Side-chain replacements in a minibinder against the stress response translation initiation inhibitor YciH from Opitutae

Target sequence: MGRVEIRREKAGRGGKTVTTLQAFATHLPQSQLERLCYDLKKHCACGGTRKERTIELQGDVRERAFAFLLQRGFAPVRSGG

Starting binder sequence: MTERERELRERLKALAREALRTGDGALRKEVIRAFREYLEAIPEEDRTPEMSKRYGNWLARMIDAKSAEEFFAAVRELLESLEQ

Folding the sequences together gives this model.
């Protein structure tokens, strides 16, 4: 499934915390990324969206996202803070 | 195995042993953090999907455990795997 980067960021006006997943392996089709986004929102009990090859989750859910991505056979890496 | 990877593996094992010995939930967050840090230190080329699934299952059980019993069961299984 490949490497994926997990970052905590401040988003938009108000500076709300978001968790972004990016740098997905190029062989992964967007339909799989869309399915993954749906599953992550359910697993992490948060809102979120996919924009092209980036998944953005509301809040700081880096720990739950990290574990979920491992369960799906990804090699997640936390980058930034 | 890199030196960083070995160091973090030994640190994780030590924390896991202490958590199991004391039976106290105070180390829960530190064990979870140490586990993630160890996993991040494994070179990407050495991370197979099968290994990721096994470690991910233990990590998810630790994060989502609803009782101390569930948490320590996952810690024990992980430690047994690391000590083989």
């Amino acid at each position: 499934m490949g490497r994926v980067e997990i970052r905590r960021e401040k988003a938009g006006r108000g500076g709300k915390t978001v968790t972004t997943l990016q740098a997905f392996a190029t062989h992964l089709p967007q339909s799989q990324l869309e399915r993954l986004c749906y599953d992550l929102k359910k697993h992490c009990a948060c809102g979120g969206t996919r924009k092209e090859r980036t998944i953005e989750l509301q809040g700081d859910v880096r720990e739950r996202a990290f574990a979920f991505l491992l369960q799906r056979g990804f090699a997640p890496v936390r980058s930034g803070g | 195995m890199t030196e960083r990877e070995r160091e973090l593996r030994e640190r994780l094992k030590a924390l896991a042993r202490e958590a199991l010995r004391t039976g106290d939930g105070a180390l829960r967050k530190e064990v979870i953090r140490a586990f993630r840090e160890y996993l991040e230190a494994i070179p990407e080329e050495d991370r197979t999907p099968e290994m990721s699934k096994r470690y991910g299952n233990w990590l998810a059980r630790m994060i989502d455990a609803k009782s101390a019993e569930e948490f320590f069961a996952a810690v024990r299984e992980l430690l047994e795997s690391l000590e083989q």

All structures and effects on binding described here are computational predictions, and none was measured.

Trial 1. The starting binder received L to F at position 39 and E to F at position 44, and this form was predicted to grip the target far less tightly. In the second helix, L39 had rested against target F66, whereas F39 met target L70. Loop residue E44 had formed a salt bridge with target R3, whereas the uncharged F44 lay against target A75. Binder R47 lost its hold on target A75 and P76, suggesting that the added rings crowded their neighbours. Neither replacement was kept.

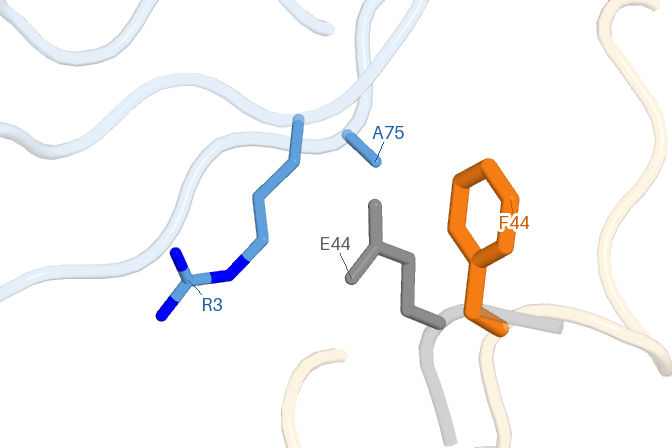
E to F at binder position 44, with the old side chain in gray, the new one in orange, and target R3 and A75 in blue. Throughout, dashed lines are the polar contacts of just the one model drawn; the description keeps to bonds found in a majority of the models.

Trial 2. Binding was assessed for E to A at position 40 with S to A at position 52; the variant was predicted to bind far less strongly than the parent sequence and was discarded. Binder E40 had lain against target F66 and R78 and hydrogen-bonded to the R78 backbone. Binder S52, in the third helix, had touched target L70 and G73 and hydrogen-bonded to the F74 backbone. Alanine side chains cannot form such bonds, which may explain why the variant could not be placed reliably on the target.

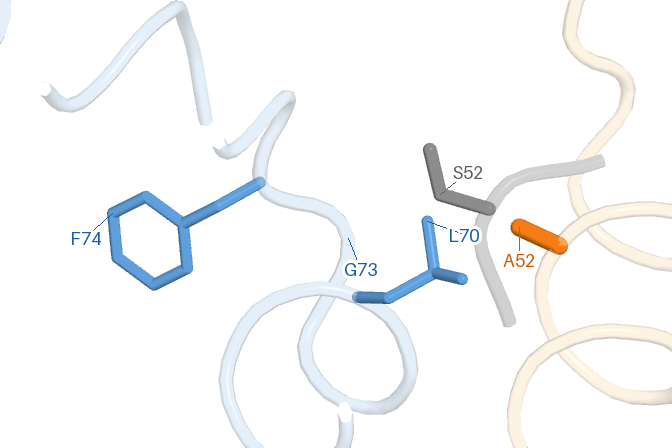
S to A at binder position 52, with target L70, G73 and F74.

Trial 3. With R to Q at position 36 and G to I at position 56, the binder was expected to bind far less avidly, and the parent sequence was retained. Binder R36 had leaned on target F66 and R78, despite sharing the latter's positive charge, while G56 had only grazed target A67, L70 and Q71. No dependable complex emerged. Isoleucine may have been too bulky where glycine let the helices approach, although the loss of arginine could also have mattered.

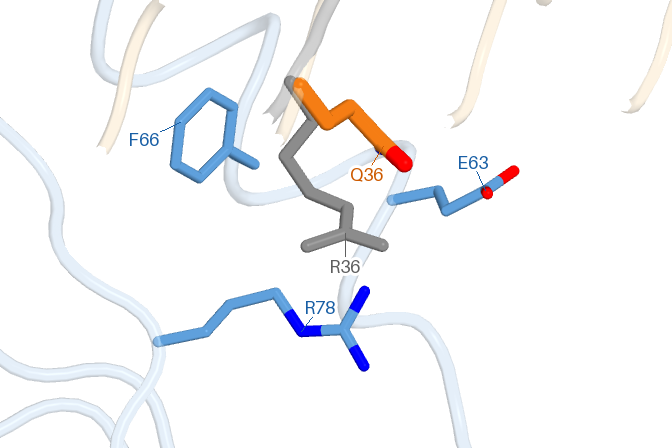
R to Q at binder position 36, laid onto the earlier design's pose, with target E63, F66 and R78.

Trial 4. The form with I to V at position 63 was predicted to grip the target less tightly and was set aside. Both side chains touched target E63, but binder R47 lost its hydrogen bond to the target P76 backbone, binder S52 left target G73, and binder E40 traded packing against target R78 for V77. The shorter side chain may have let the binder settle differently.

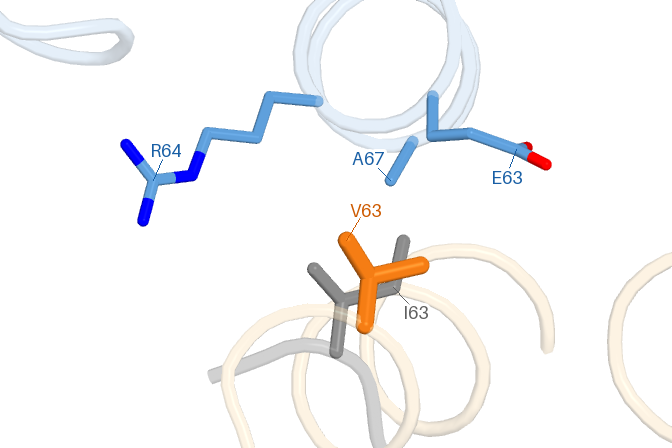
I to V at binder position 63, with target E63, R64 and A67.

Trial 5. The variant with E to T at position 40 and K to T at position 53 bound less strongly than the parent sequence in the prediction, and was dropped. Binder T40 touched target V77 instead of F66 and R78, probably being too short to act as glutamate had. Binder K53 had lain along target Q71 and G73, with a backbone-to-backbone hydrogen bond to L70; T53 bonded to the Q71 backbone instead. Hydrogen bonds from binder R47 and S52 to the target backbone also disappeared.

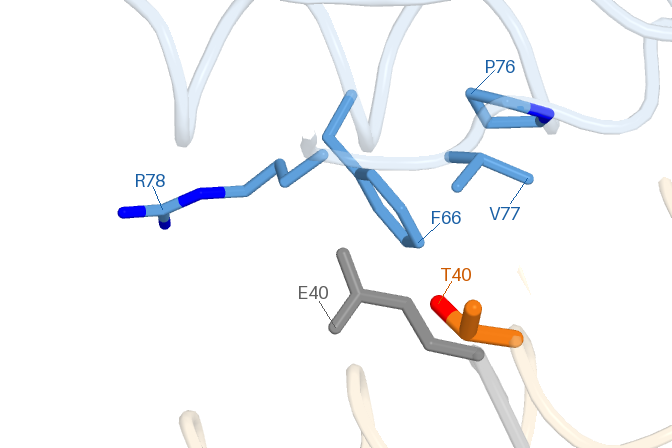
E to T at binder position 40, with target F66, P76, V77 and R78.

Trial 6. With L to F at position 39 and E to D at position 40, the binder was expected to bind far less avidly, so neither replacement was adopted. Both original residues had contacted target F66, and the variant had no well-defined binding position. Aspartate preserved the charge but shortened the reach toward target R78, while phenylalanine added bulk, as in trial 1. Either could have been responsible.

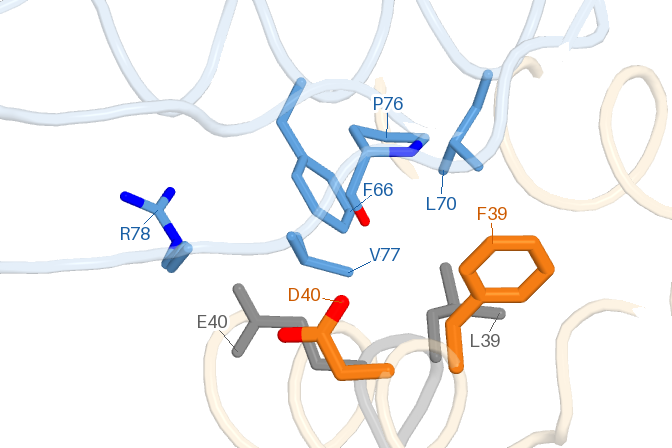
E to D at binder position 40 and L to F at position 39, with target F66, L70, P76, V77 and R78.

Trial 7. The form with K to R at position 53 and A to V at position 60 was predicted to grip the target more tightly and became the parent sequence. Binder R53 kept the backbone bond to target L70 and the contact with G73, but no longer leaned on Q71. Binder A60 had scarcely reached target A67 and Q71, whereas V60 sat against both, plausibly filling a gap between the helices. The gain came even though binder E40 lost its bond to the target R78 backbone.

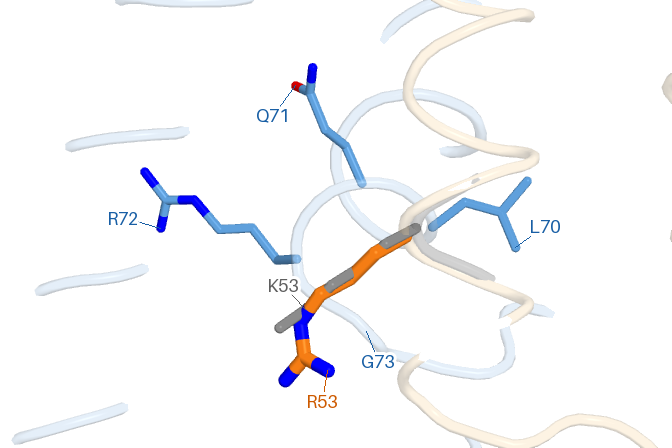
K to R at binder position 53, with target L70, Q71, R72 and G73.

Trial 8. Binding was assessed for N to D at position 57; the variant was predicted to bind about as strongly as the parent sequence, which was retained. Both side chains hydrogen-bonded to target Q71. A glutamine amide can donate a bond to either residue, so the added negative charge apparently mattered little.

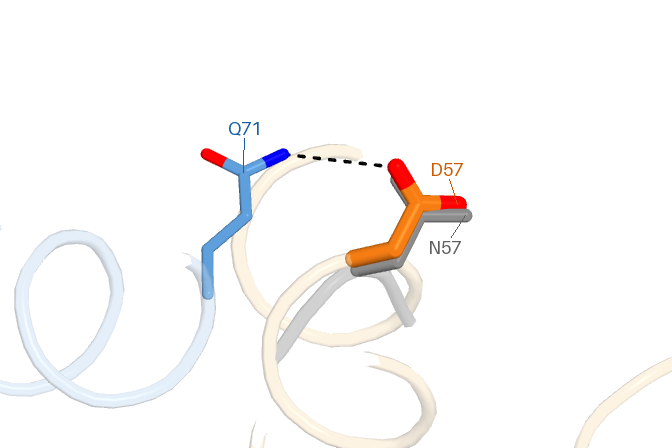
N to D at binder position 57, with target Q71.

Trial 9. With R to F at position 47, the binder was expected to bind more avidly, and the replacement was carried forward. This loop arginine had touched target A75 and hydrogen-bonded to the P76 backbone. Phenylalanine gave up the bond but covered target L70 as well as A75. Burying these nonpolar side chains under a ring was probably worth more than the polar contact.

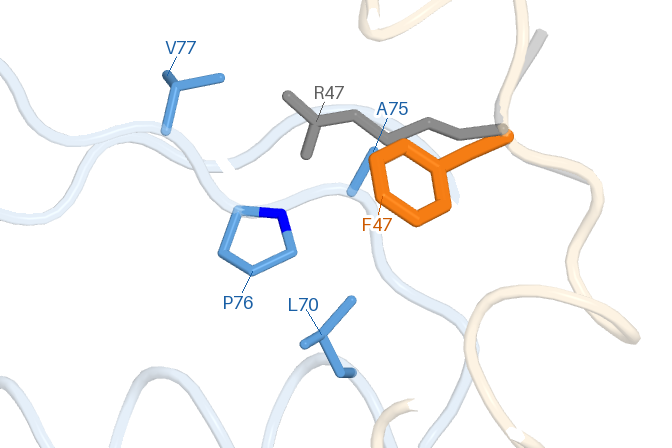
R to F at binder position 47, with target L70, A75, P76 and V77.

Trial 10. The form with L to V at position 39 and E to I at position 44 gripped the target more tightly in the prediction and became the parent sequence. Binder V39 touched target L70 in addition to F66, and I44 stayed against target R3 without the salt bridge. Binder Y55 also came to rest on target L70, while R53 lost its backbone bond there. Closer nonpolar packing around target L70 was a plausible cause, but neither replacement was tested alone.

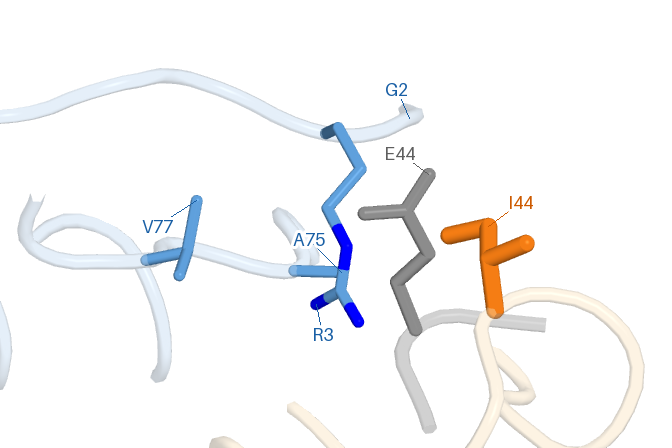
E to I at binder position 44, with target G2, R3, A75 and V77.

Trial 11. The variant with W to Y at position 58 and E to A at position 80 was predicted to bind about as strongly as the parent sequence and was not adopted. These positions, in the third and fourth helices, made no lasting contact with the target before or after. Binder S52 ceased to touch target L70, with little apparent consequence.

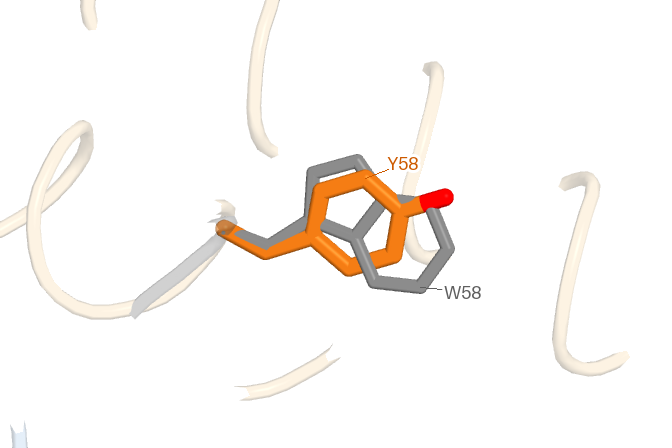
W to Y at binder position 58, with no target residue near enough to be drawn.

Trial 12. With I to Y at position 42 and I to K at position 63, the binder was expected to bind far less avidly, and the parent sequence was kept. Loop residue I42 had hydrogen-bonded through its backbone to target R3, and binder I63 had rested on target E63. The variant could not be positioned with any certainty. Lysine might have paired with target E63, but it also brought positive charge near target R64, and tyrosine may have disturbed the loop.

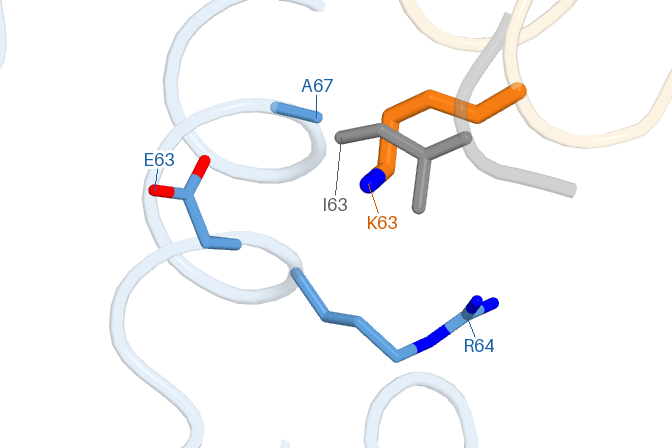
I to K at binder position 63, with target E63, R64 and A67.

Trial 13. The form with E to R at position 7 was predicted to grip the target about as tightly as before and was not carried forward. Neither side chain at this site in the first helix engaged the target, which probably explains why reversing the charge did so little.

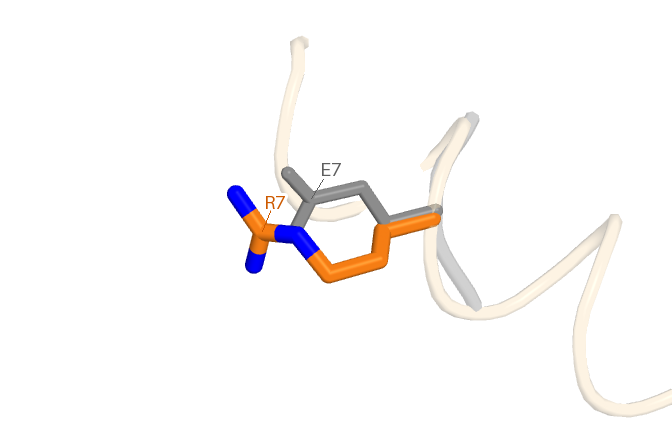
E to R at binder position 7, with no target residue within drawing range.

Trial 14. Binding was assessed for L to Q at position 59; the variant was predicted to bind far less strongly than the parent sequence and was rejected. Binder L59, in the third helix, had nestled against target F66 and A67. This replacement alone left the binder without a reliable placement, presumably because a polar amide was poorly suited to burial against that nonpolar surface.

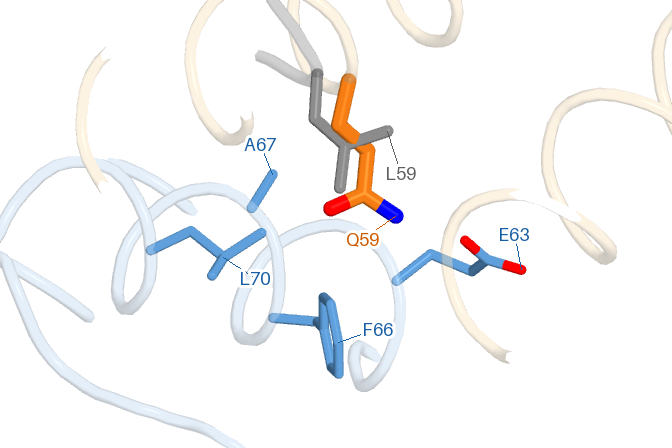
L to Q at binder position 59, with target E63, F66, A67 and L70.

Trial 15. With T to Q at position 22, the binder was expected to bind much as before, and the parent sequence stood. This residue of the first helix stayed clear of the target in both forms, consistent with its tolerating a longer polar side chain.

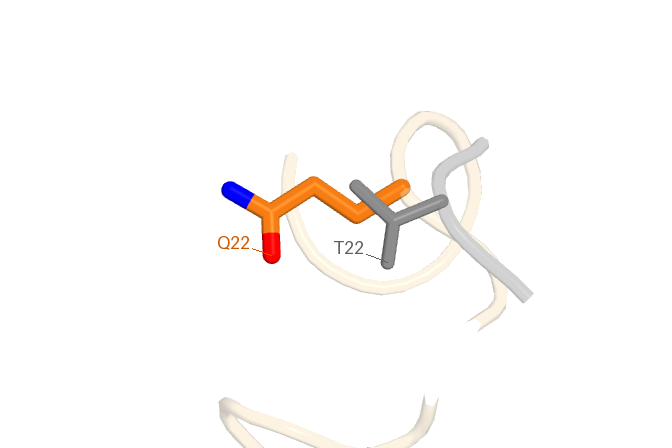
T to Q at binder position 22, with no target residue close enough to show.

Trial 16. The form with I to N at position 32 and I to D at position 42 was predicted to grip the target less tightly and was discarded. Binder I32, in the second helix, had pressed against target E63, which N32 only brushed. Binder D42 lacked the backbone bond that I42 had made to target R3. Binder R53 regained its backbone bond to target L70, but this apparently did not offset the losses.

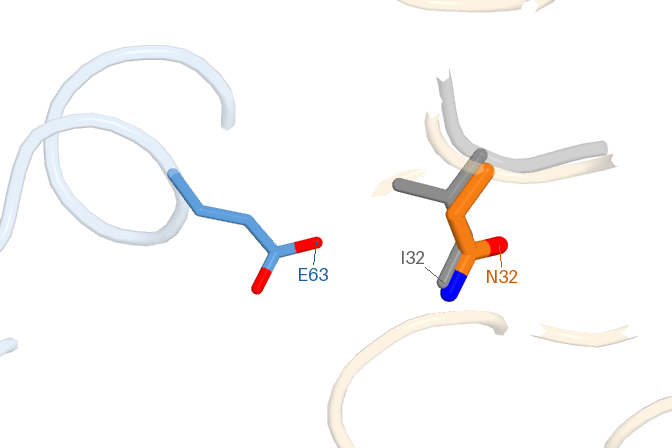
I to N at binder position 32, with target E63.

Trial 17. The variant with I to E at position 44 and V to A at position 60, both restoring starting residues, was predicted to bind less strongly than the parent sequence and was not kept. Binder E44 still touched target R3 and added a hydrogen bond to its backbone. Binder V60 had by now contacted target H43, A67 and Q71, whereas A60 only skimmed A67 and Q71, and binder Y55 left target L70. Lost packing probably outweighed the new bond.

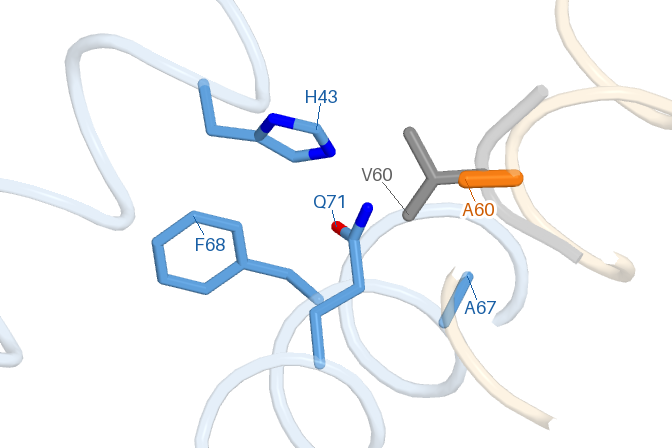
V to A at binder position 60, with target H43, A67, F68 and Q71.

Trial 18. With R to K at position 53, the binder was expected to bind much as before, and arginine was retained. Binder R53 had been only loosely in touch with target L70, Q71 and G73, while K53 lay against target R72. Since either basic residue served here, the gain in trial 7 probably came mainly from valine at position 60.

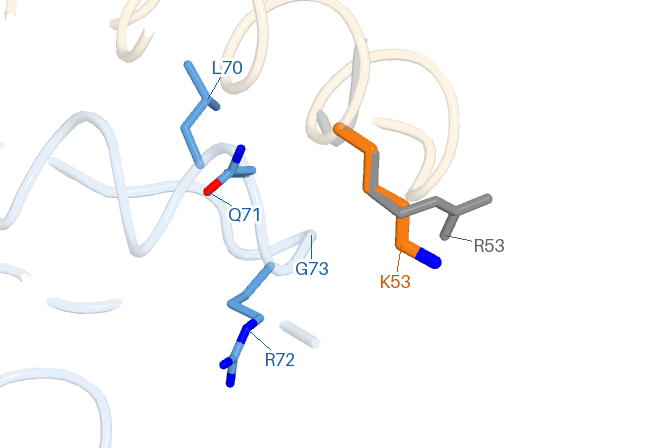
R to K at binder position 53, with target L70, Q71, R72 and G73.

The best design was the parent sequence established in trial 10, carrying V39, I44, F47, R53 and V60. It was predicted to bind far better than the starting binder, with a confidently modelled interface.

Final binder sequence: MTERERELRERLKALAREALRTGDGALRKEVIRAFREYVEAIPIEDFTPEMSRRYGNWLVRMIDAKSAEEFFAAVRELLESLEQ

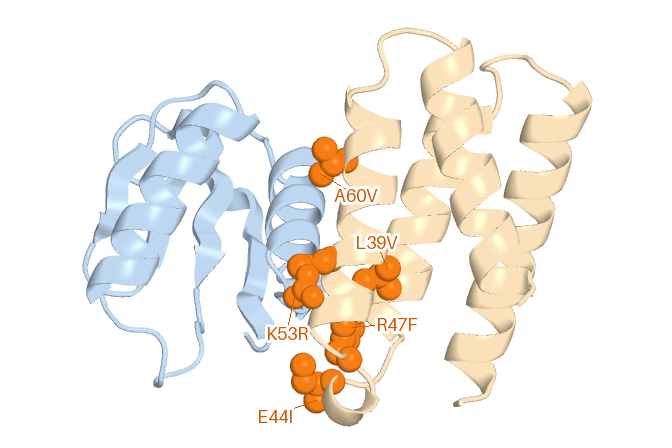
The whole final complex, with the target in pale blue, the binder in pale orange, and side chains that differ from the start as orange spheres.

Overall, the predictions favored close nonpolar coverage of target F66, A67, L70 and A75. The clearest cases were leucine at binder position 59, phenylalanine at 47 and isoleucine at 63, each tested by a lone replacement. Paired replacements supported valine at binder positions 39 and 60, and isoleucine at 32, 42 and 44, the last lying against target R3. Binder Y55 added to the cover over target L70.

Around this core, the favored design kept binder R36 against target F66 and R78, hydrogen bonds from binder E40 and S52 to the target backbone, and a salt bridge from binder D64 to target R64, although none was tested separately. Binder positions 7, 22, 53, 57, 58 and 80 tolerated a replacement without clear gain. The predictions argued against glutamine at binder position 59 and valine at 63. Less certainly, since other replacements accompanied them, they disfavored phenylalanine at 39 or 44, a bulky residue in place of G56, shorter side chains at 40, alanine at 52 or 60, and lysine at 63.